Q: A phenylalanine sits exposed on a helix of this target, a LuxR family transcriptional regulator from the Terrabacteria group. How does the starting 75-residue minibinder meet it?

Target: MKSQMSRINKEHRAELQQAYKELKKRAAVYQIRNTMNGKLFIDSTLNLKTLNGEKFMLNMGTHNNRSLQQEWKEFGEDAFVFEVLEELKKPENEYVDIKDELKKLKDKWLGQVQPYGEKGYN

Starting binder: SPPLSRDEKAARYVEETADDLIAEGHPEAGEIFRESFKTGDAEAMKEYMERNPPDISERMIEAIRRAYRIMEEED

The predicted pose of the binder on its target:
């Protein structure tokens, strides 16, 4: 009884830990908005926690998008907001190509918003 | 035991990179790199990069980028 209950508790904790890790992985299309001029940058991520990395790179001055990087430096971090546009729906099965589905979702938002030229940084 | 999560793999990579920098004779770079990832605050790393040769700075930049790539990518 005691040994079996201890084993069951360990298996339950492992299941909770795995579910928690999976809940933290959220694929999404997001935007970075310059609140001073309304310009937008749209991108996607397989893991929303990586938005912290996006912010880190902008603060270091090493972001790959030159125009976004320039205005981040000019206006400062506080001028910008990060907004989730749409989370990717959980796939129906293991054969769904998550990266392709995320690309399609990003392309949809790019087409709707058109964050180019004076409208944004894409 | 369960396999490491991507977050745990990224944290391990950061610690190994910091340890390597220290062992290679760059203790300030190693400590700043480790702390910057933990806090998410880029200011100390940015100041280090302004004061020091670009080769160590480029390595630290690529290592941070890789740590976040580990957190995002599938195995």
């Amino acid at each position: 009884m005691k040994s079996q209950m201890s084993r069951i508790n360990k298996e339950h904790r492992a299941e909770l830990q795995q579910a928690y890790k999976e809940l933290k992985k959220r694929a999404a299309v997001y935007q970075i908005r310059n609140t001073m001029n309304g310009k937008l940058f749209i991108d996607s991520t397989l893991n929303l926690k990586t938005l912290n990395g996006e912010k880190f790179m902008l603060n270091m001055g090493t972001h790959n998008n030159r125009s976004l990087q320039q205005e981040w430096k000019e206006f400062g971090e506080d001028a910008f907001v990060f907004e989730v546009l749409e989370e990717l729906k959980k796939p129906e099965n293991e054969y769904v190509d998550i990266k392709d589905e995320l690309k399609k979702l990003k392309d949809k938002w790019l087409g709707q918003v058109q964050p180019y030229g004076e409208k944004g940084y894409n | 035991s369960p396999p490491l999560s991507r977050d745990e793999k990224a944290a391990r990579y950061v610690e190994e990179t910091a340890d390597d920098l220290i062992a290679e004779g760059h203790p300030e770079a190693g400590e700043i790199f480790r702390e910057s990832f933990k806090t998410g605050d880029a200011e100390a790393m940015k100041e280090y990069m302004e004061r020091n040769p670009p080769d160590i700075s480029e390595r630290m930049i690529e290592a941070i980028r890789r740590a976040y790539r580990i957190m995002e990518e599938e195995d």

A: That is target Phe56, which forms a hydrophobic patch with Met57 and Met60. Binder helices 2, 3 and 4 gather around it, while binder Asp7 and Glu72 make polar contacts with target Lys49 and Thr45. All structures and outcomes here come from computation, not measurement.

Q: The first candidate carries Glu74Val in the binder's tail, where the glutamate grazes target Lys99. How does it compare?

A: It ranks worse, so the start remains the reference, the best design so far. Valine rests against Lys99, but binder Met71 loses its backbone hydrogen bond to target Asn47. Removing a negative charge near a lysine may also cost something.

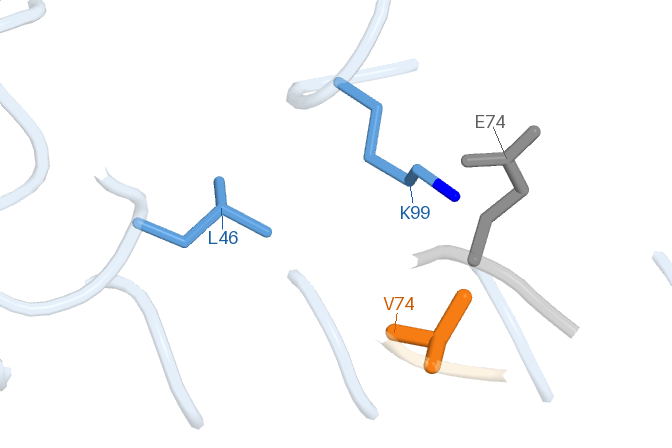
Glu74Val beside target Leu46 and Lys99, with the old side chain gray, the new one orange and target residues blue. Here and below, any dashes link polar atoms that lie close in one sampled model; the discussion ignores those that don't recur across predictions.

Q: What about Arg6Gln with Ile64Met? Arg6 in helix 1 brushes target Lys25, and Ile64 in helix 4 lies against target Phe56 and Met57.

A: This pair ranks far better and becomes the reference. Gln6 has no lasting contact, Met64 keeps both partners, and binder Asp75 gains a salt bridge to Lys25. Flexible methionine may fit the patch better, or losing arginine may ease repulsion near Lys25; neither substitution is tested alone.

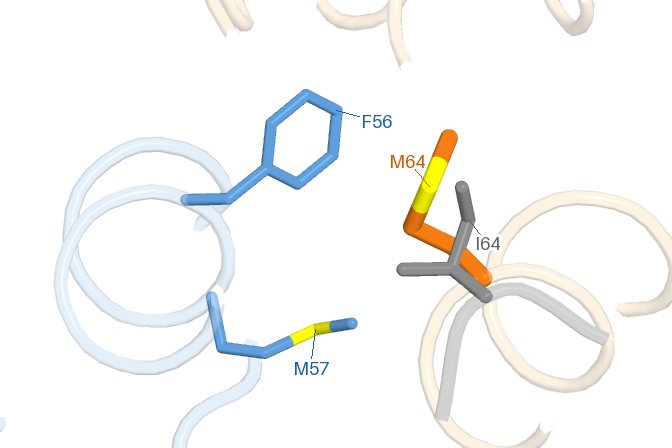
Ile64Met with target Phe56 and Met57.

Q: And Glu72Leu with Asp75Gly? Glu72, on helix 4, hydrogen-bonds to target Thr45, and Asp75 in the tail has that salt bridge.

A: The candidate ranks far worse. Leu72 settles against target Thr50, Gly75 holds nothing, and binder Glu74 leaves target Lys99. Giving up both polar links probably loosens this end.

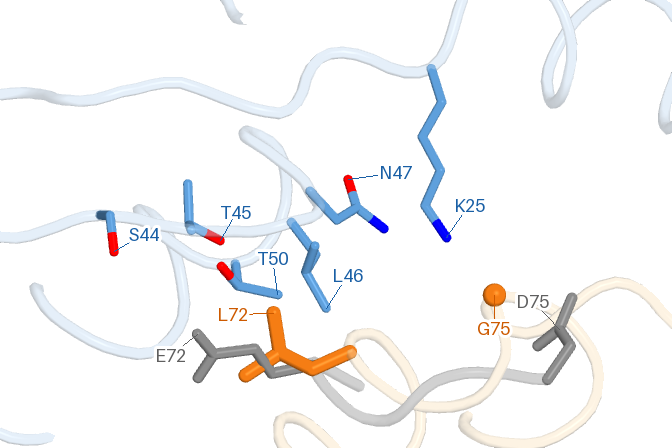
Glu72Leu and Asp75Gly near target Lys25, Thr45 and Thr50.

Q: Met71 in helix 4 contacts target Lys49 and bonds through its backbone to Asn47, while binder Glu74 leans on Lys99. What do Met71Ile and Glu74Gln do?

A: The ranking is essentially unchanged, and the reference stays. Ile71 keeps the backbone bond but moves to target Thr50, and Gln74 only skims target Leu46. Binder Asp7 loses a hydrogen bond to Asn47, so gains and losses may cancel.

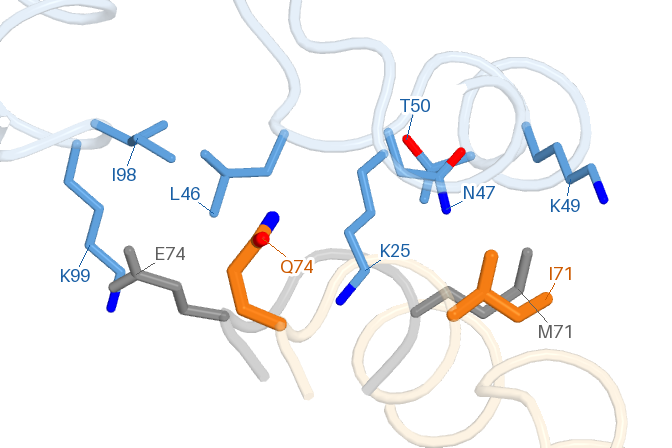
Met71Ile and Glu74Gln among target Leu46, Asn47, Lys49, Thr50 and Lys99.

Q: Asp41, in the loop before helix 3, hardly reaches target Phe56. How does Asp41Ser fare?

A: It ranks better and is carried forward. Serine's contact is just as faint, so contacts don't explain the gain. A neutral residue may be easier to accommodate beside a hydrophobic patch.

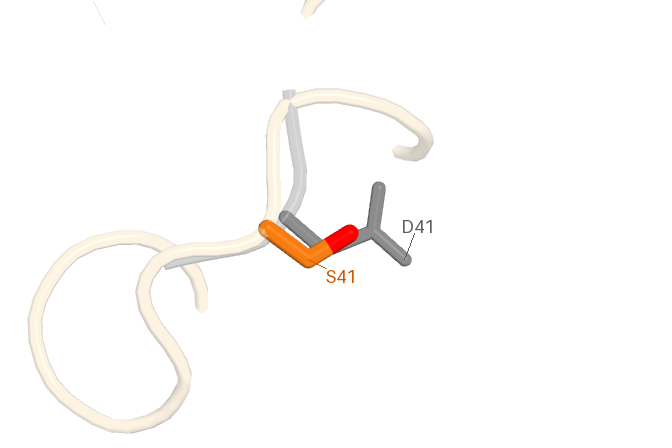
Asp41Ser, with no target residue close enough to draw.

Q: In helix 3, Ala42 nestles against target Phe56, Asn59 and Met60, and Lys46 lies on Met60. What follows from Ala42Glu with Lys46Leu?

A: A far worse ranking. The binder adopts a different pose, with Glu42 on target Tyr20 and Lys24, and Leu46 on target Gln17, Tyr20 and Lys21. A charged side chain plausibly cannot fit alanine's snug spot, though Leu46 may contribute.

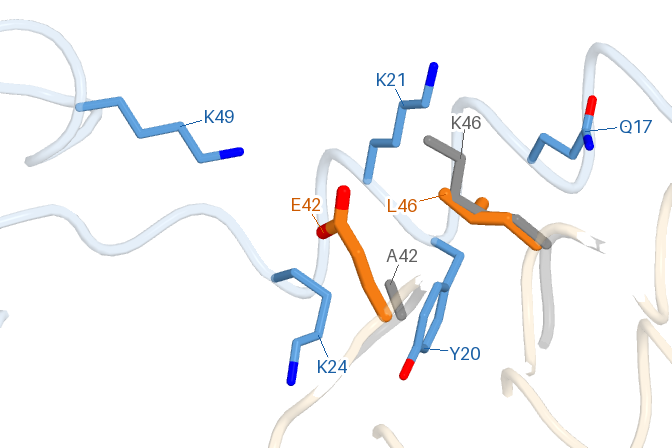
Ala42Glu and Lys46Leu near target Gln17, Tyr20, Lys21 and Lys24, with the old binder overlaid on the new pose.

Q: Suppose Lys38Glu comes with Ser41Asp. Lys38 in helix 2 has no stable partner, and Ser41 lightly touches target Phe56.

A: That ranks worse, with the contacts at both positions unchanged. Undoing the serine substitution could be enough to account for it, leaving Glu38's effect unclear.

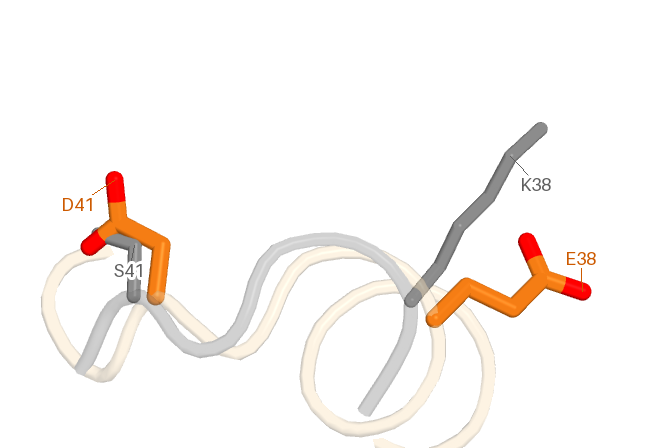
Lys38Glu and Ser41Asp, with no target residue near enough to show.

Q: Ile61 in helix 4 sits against target Met60 and Thr62. What happens with Ile61Tyr?

A: It ranks far worse. Tyrosine hydrogen-bonds to Thr62 and trades Met60 for Met57, while binder Ser36 comes off target Phe56 and binder Met45 off Met60. The bulky ring seems to disturb more packing than its hydrogen bond repays.

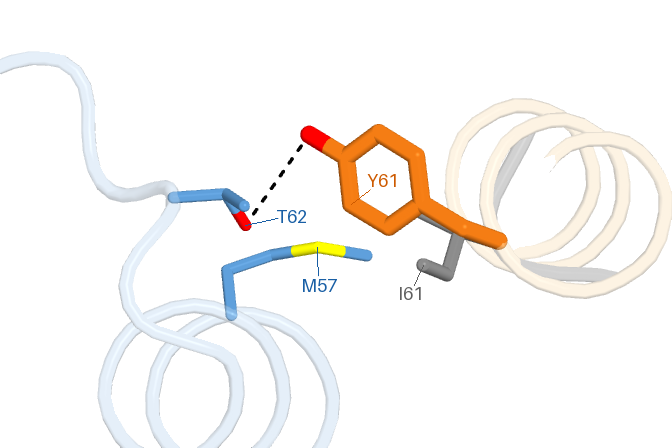
Ile61Tyr with target Met57 and Thr62, the old binder overlaid on the new pose.

Q: And Glu8Arg, at a helix 1 position with no persistent target contact?

A: Arginine ranks worse there. It finds no partner either, although binder Lys46 gains a hydrogen bond to the backbone of target Asn59. The contacts leave the drop unexplained.

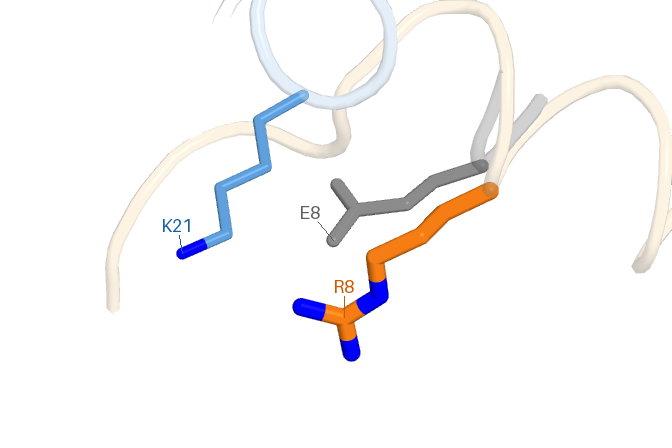
Glu8Arg near target Lys21.

Q: How about Met45Phe with Lys46Gln in helix 3? Met45 covers target Phe56 and Met60, and Lys46 touches Met60.

A: Together they rank far worse. Both keep their partners, and Gln46 bonds to the backbone of target Asn59, but binder Ala42 loses Met60. The rigid ring may wedge the helix away, although the two effects cannot be separated.

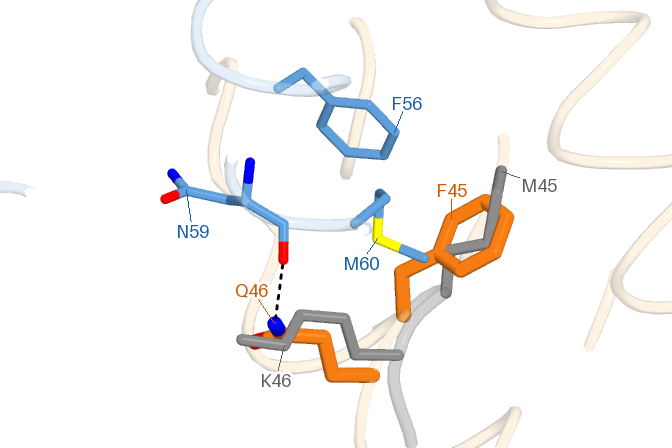
Met45Phe and Lys46Gln with target Phe56, Asn59 and Met60.

Q: Another candidate combines Glu8Lys and Glu74Ser. Glu8 has no regular partner, and Glu74 rests on target Lys99. Where does it land?

A: It ranks worse than the reference. Lys8 stays unpaired, Ser74 scarcely reaches Lys99, and binder Asp7 loses its bond to target Asn47. As with Glu8Arg, a more positive binder may suit this lysine-rich surface less well.

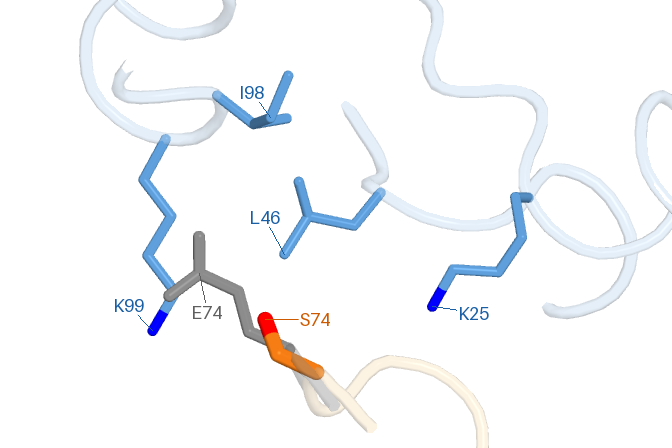
Glu74Ser with target Lys25, Leu46, Ile98 and Lys99.

Q: What of Met71Leu alone, given methionine's contact with target Lys49 and backbone bond to Asn47?

A: The ranking is worse. Leucine preserves both interactions, while binder Lys46 shifts from target Met60 to Asn59. Its branched shape might nudge the binder, but local contacts show no cause.

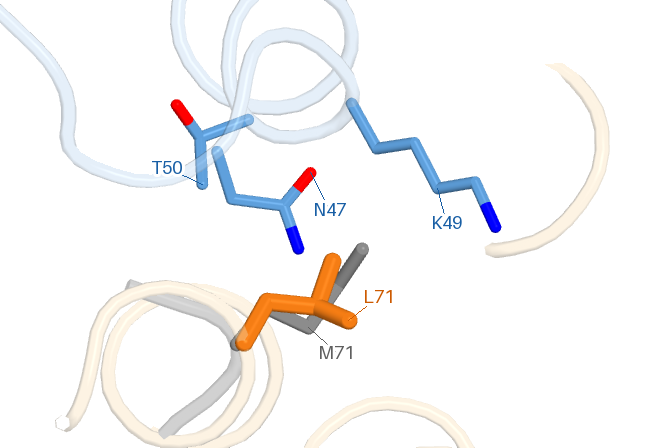
Met71Leu with target Asn47, Lys49 and Thr50.

Q: Glu72 bonds to target Thr45 and touches Leu46, and Asp75 pairs with target Lys25. How do Glu72Arg and Asp75Glu compare?

A: They rank far worse. Arg72 forms a salt bridge with target Asp43 and touches Thr50, but the Thr45 bond goes, Glu75 is unpaired, and binder Met71 loses target Asn47. A new salt bridge apparently cannot replace that network.

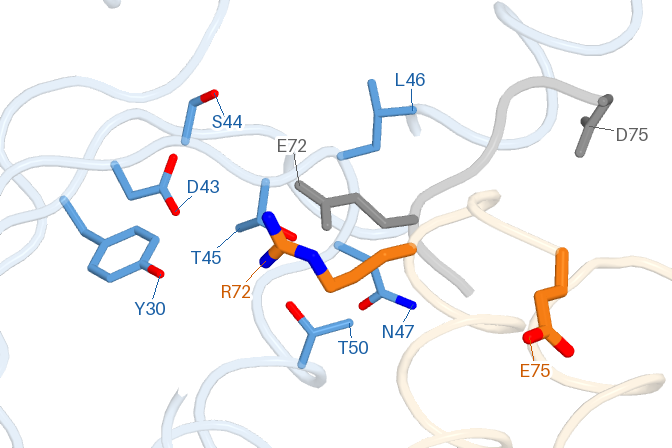
Glu72Arg and Asp75Glu near target Asp43, Thr45, Leu46, Asn47 and Thr50.

Q: Ser5, in the binder's opening loop, has no steady partner in the reference. What does Ser5Val bring?

A: A worse ranking, even though valine meets target Tyr20 and binder Gln6 reaches target Lys25. Serine often caps the start of a helix, so losing that role could outweigh the added contacts.

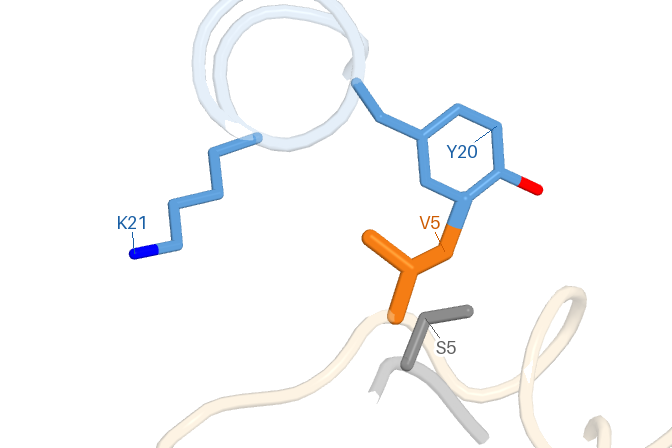
Ser5Val with target Tyr20 and Lys21.

Q: And Ser36Ala, where the helix 2 serine lies against target Phe56?

A: This candidate ranks worse. Alanine only grazes the ring, suggesting that serine's hydroxyl helps fill the edge of the interface.

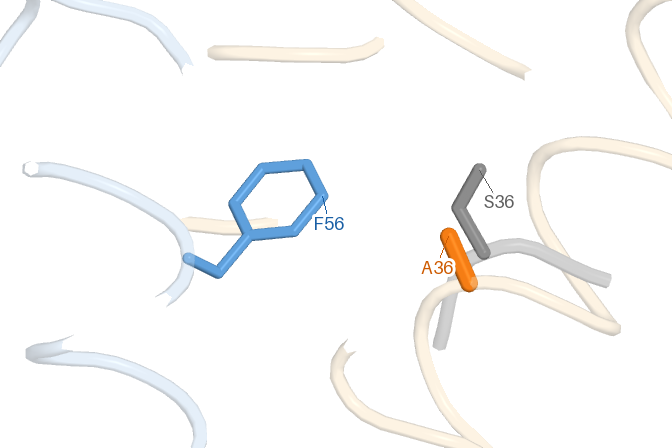
Ser36Ala beside target Phe56.

Q: Binder Met49, in helix 3, rests on target Met60. How does Met49Arg do?

A: It ranks better and becomes the reference. Arginine still lies along Met60 and adds a hydrogen bond to its backbone. The long stem probably stands in for methionine while the polar tip reaches the carbonyl.

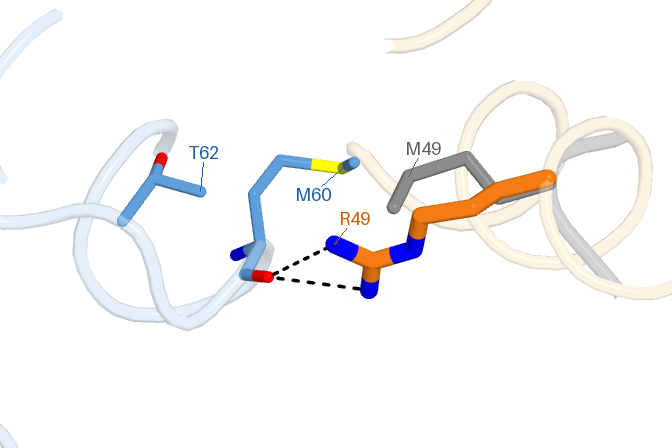
Met49Arg with target Met60 and Thr62.

Q: Which design is best overall?

A: The one carrying Arg6Gln, Asp41Ser, Met49Arg and Ile64Met. It ranks far better than the start, and its interface is predicted with confidence.

Its sequence: SPPLSQDEKAARYVEETADDLIAEGHPEAGEIFRESFKTGSAEAMKEYRERNPPDISERMIEAMRRAYRIMEEED

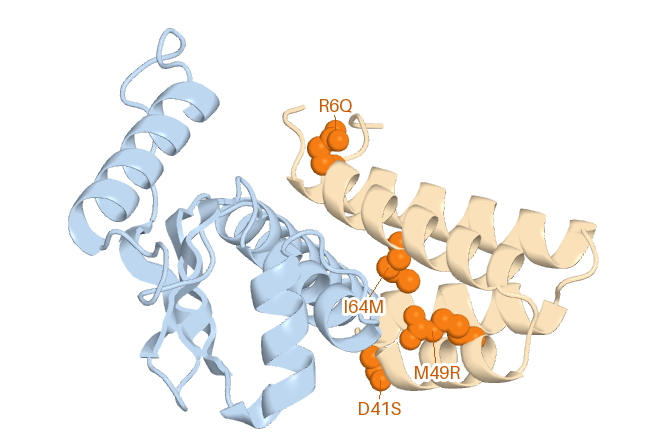
The final complex, with the target pale blue, the binder pale orange and side chains that differ from the start as orange spheres.

Q: So what does this target want from a binder?

A: The predictions favor a close fit around target Phe56, Met57 and Met60. The binder supplies it with small Ser36 and Ala42, aliphatic Met45, Ile61 and Met64, neutral Ser41 nearby, and Arg49 bonding at the rim. Binder Tyr68 covers target Asn52 and Gly53, though no candidate tests it.

At the polar end, they favor binder Asp7 and Met71 against target Asn47 and Lys49, binder Glu72 bonded to target Thr45, and a generally acidic tail. They disfavor positive charge at binder position 8 and tyrosine at 61. On the evidence of paired substitutions only, they also argue against charge at 42, an aromatic ring at 45 and replacing Glu72.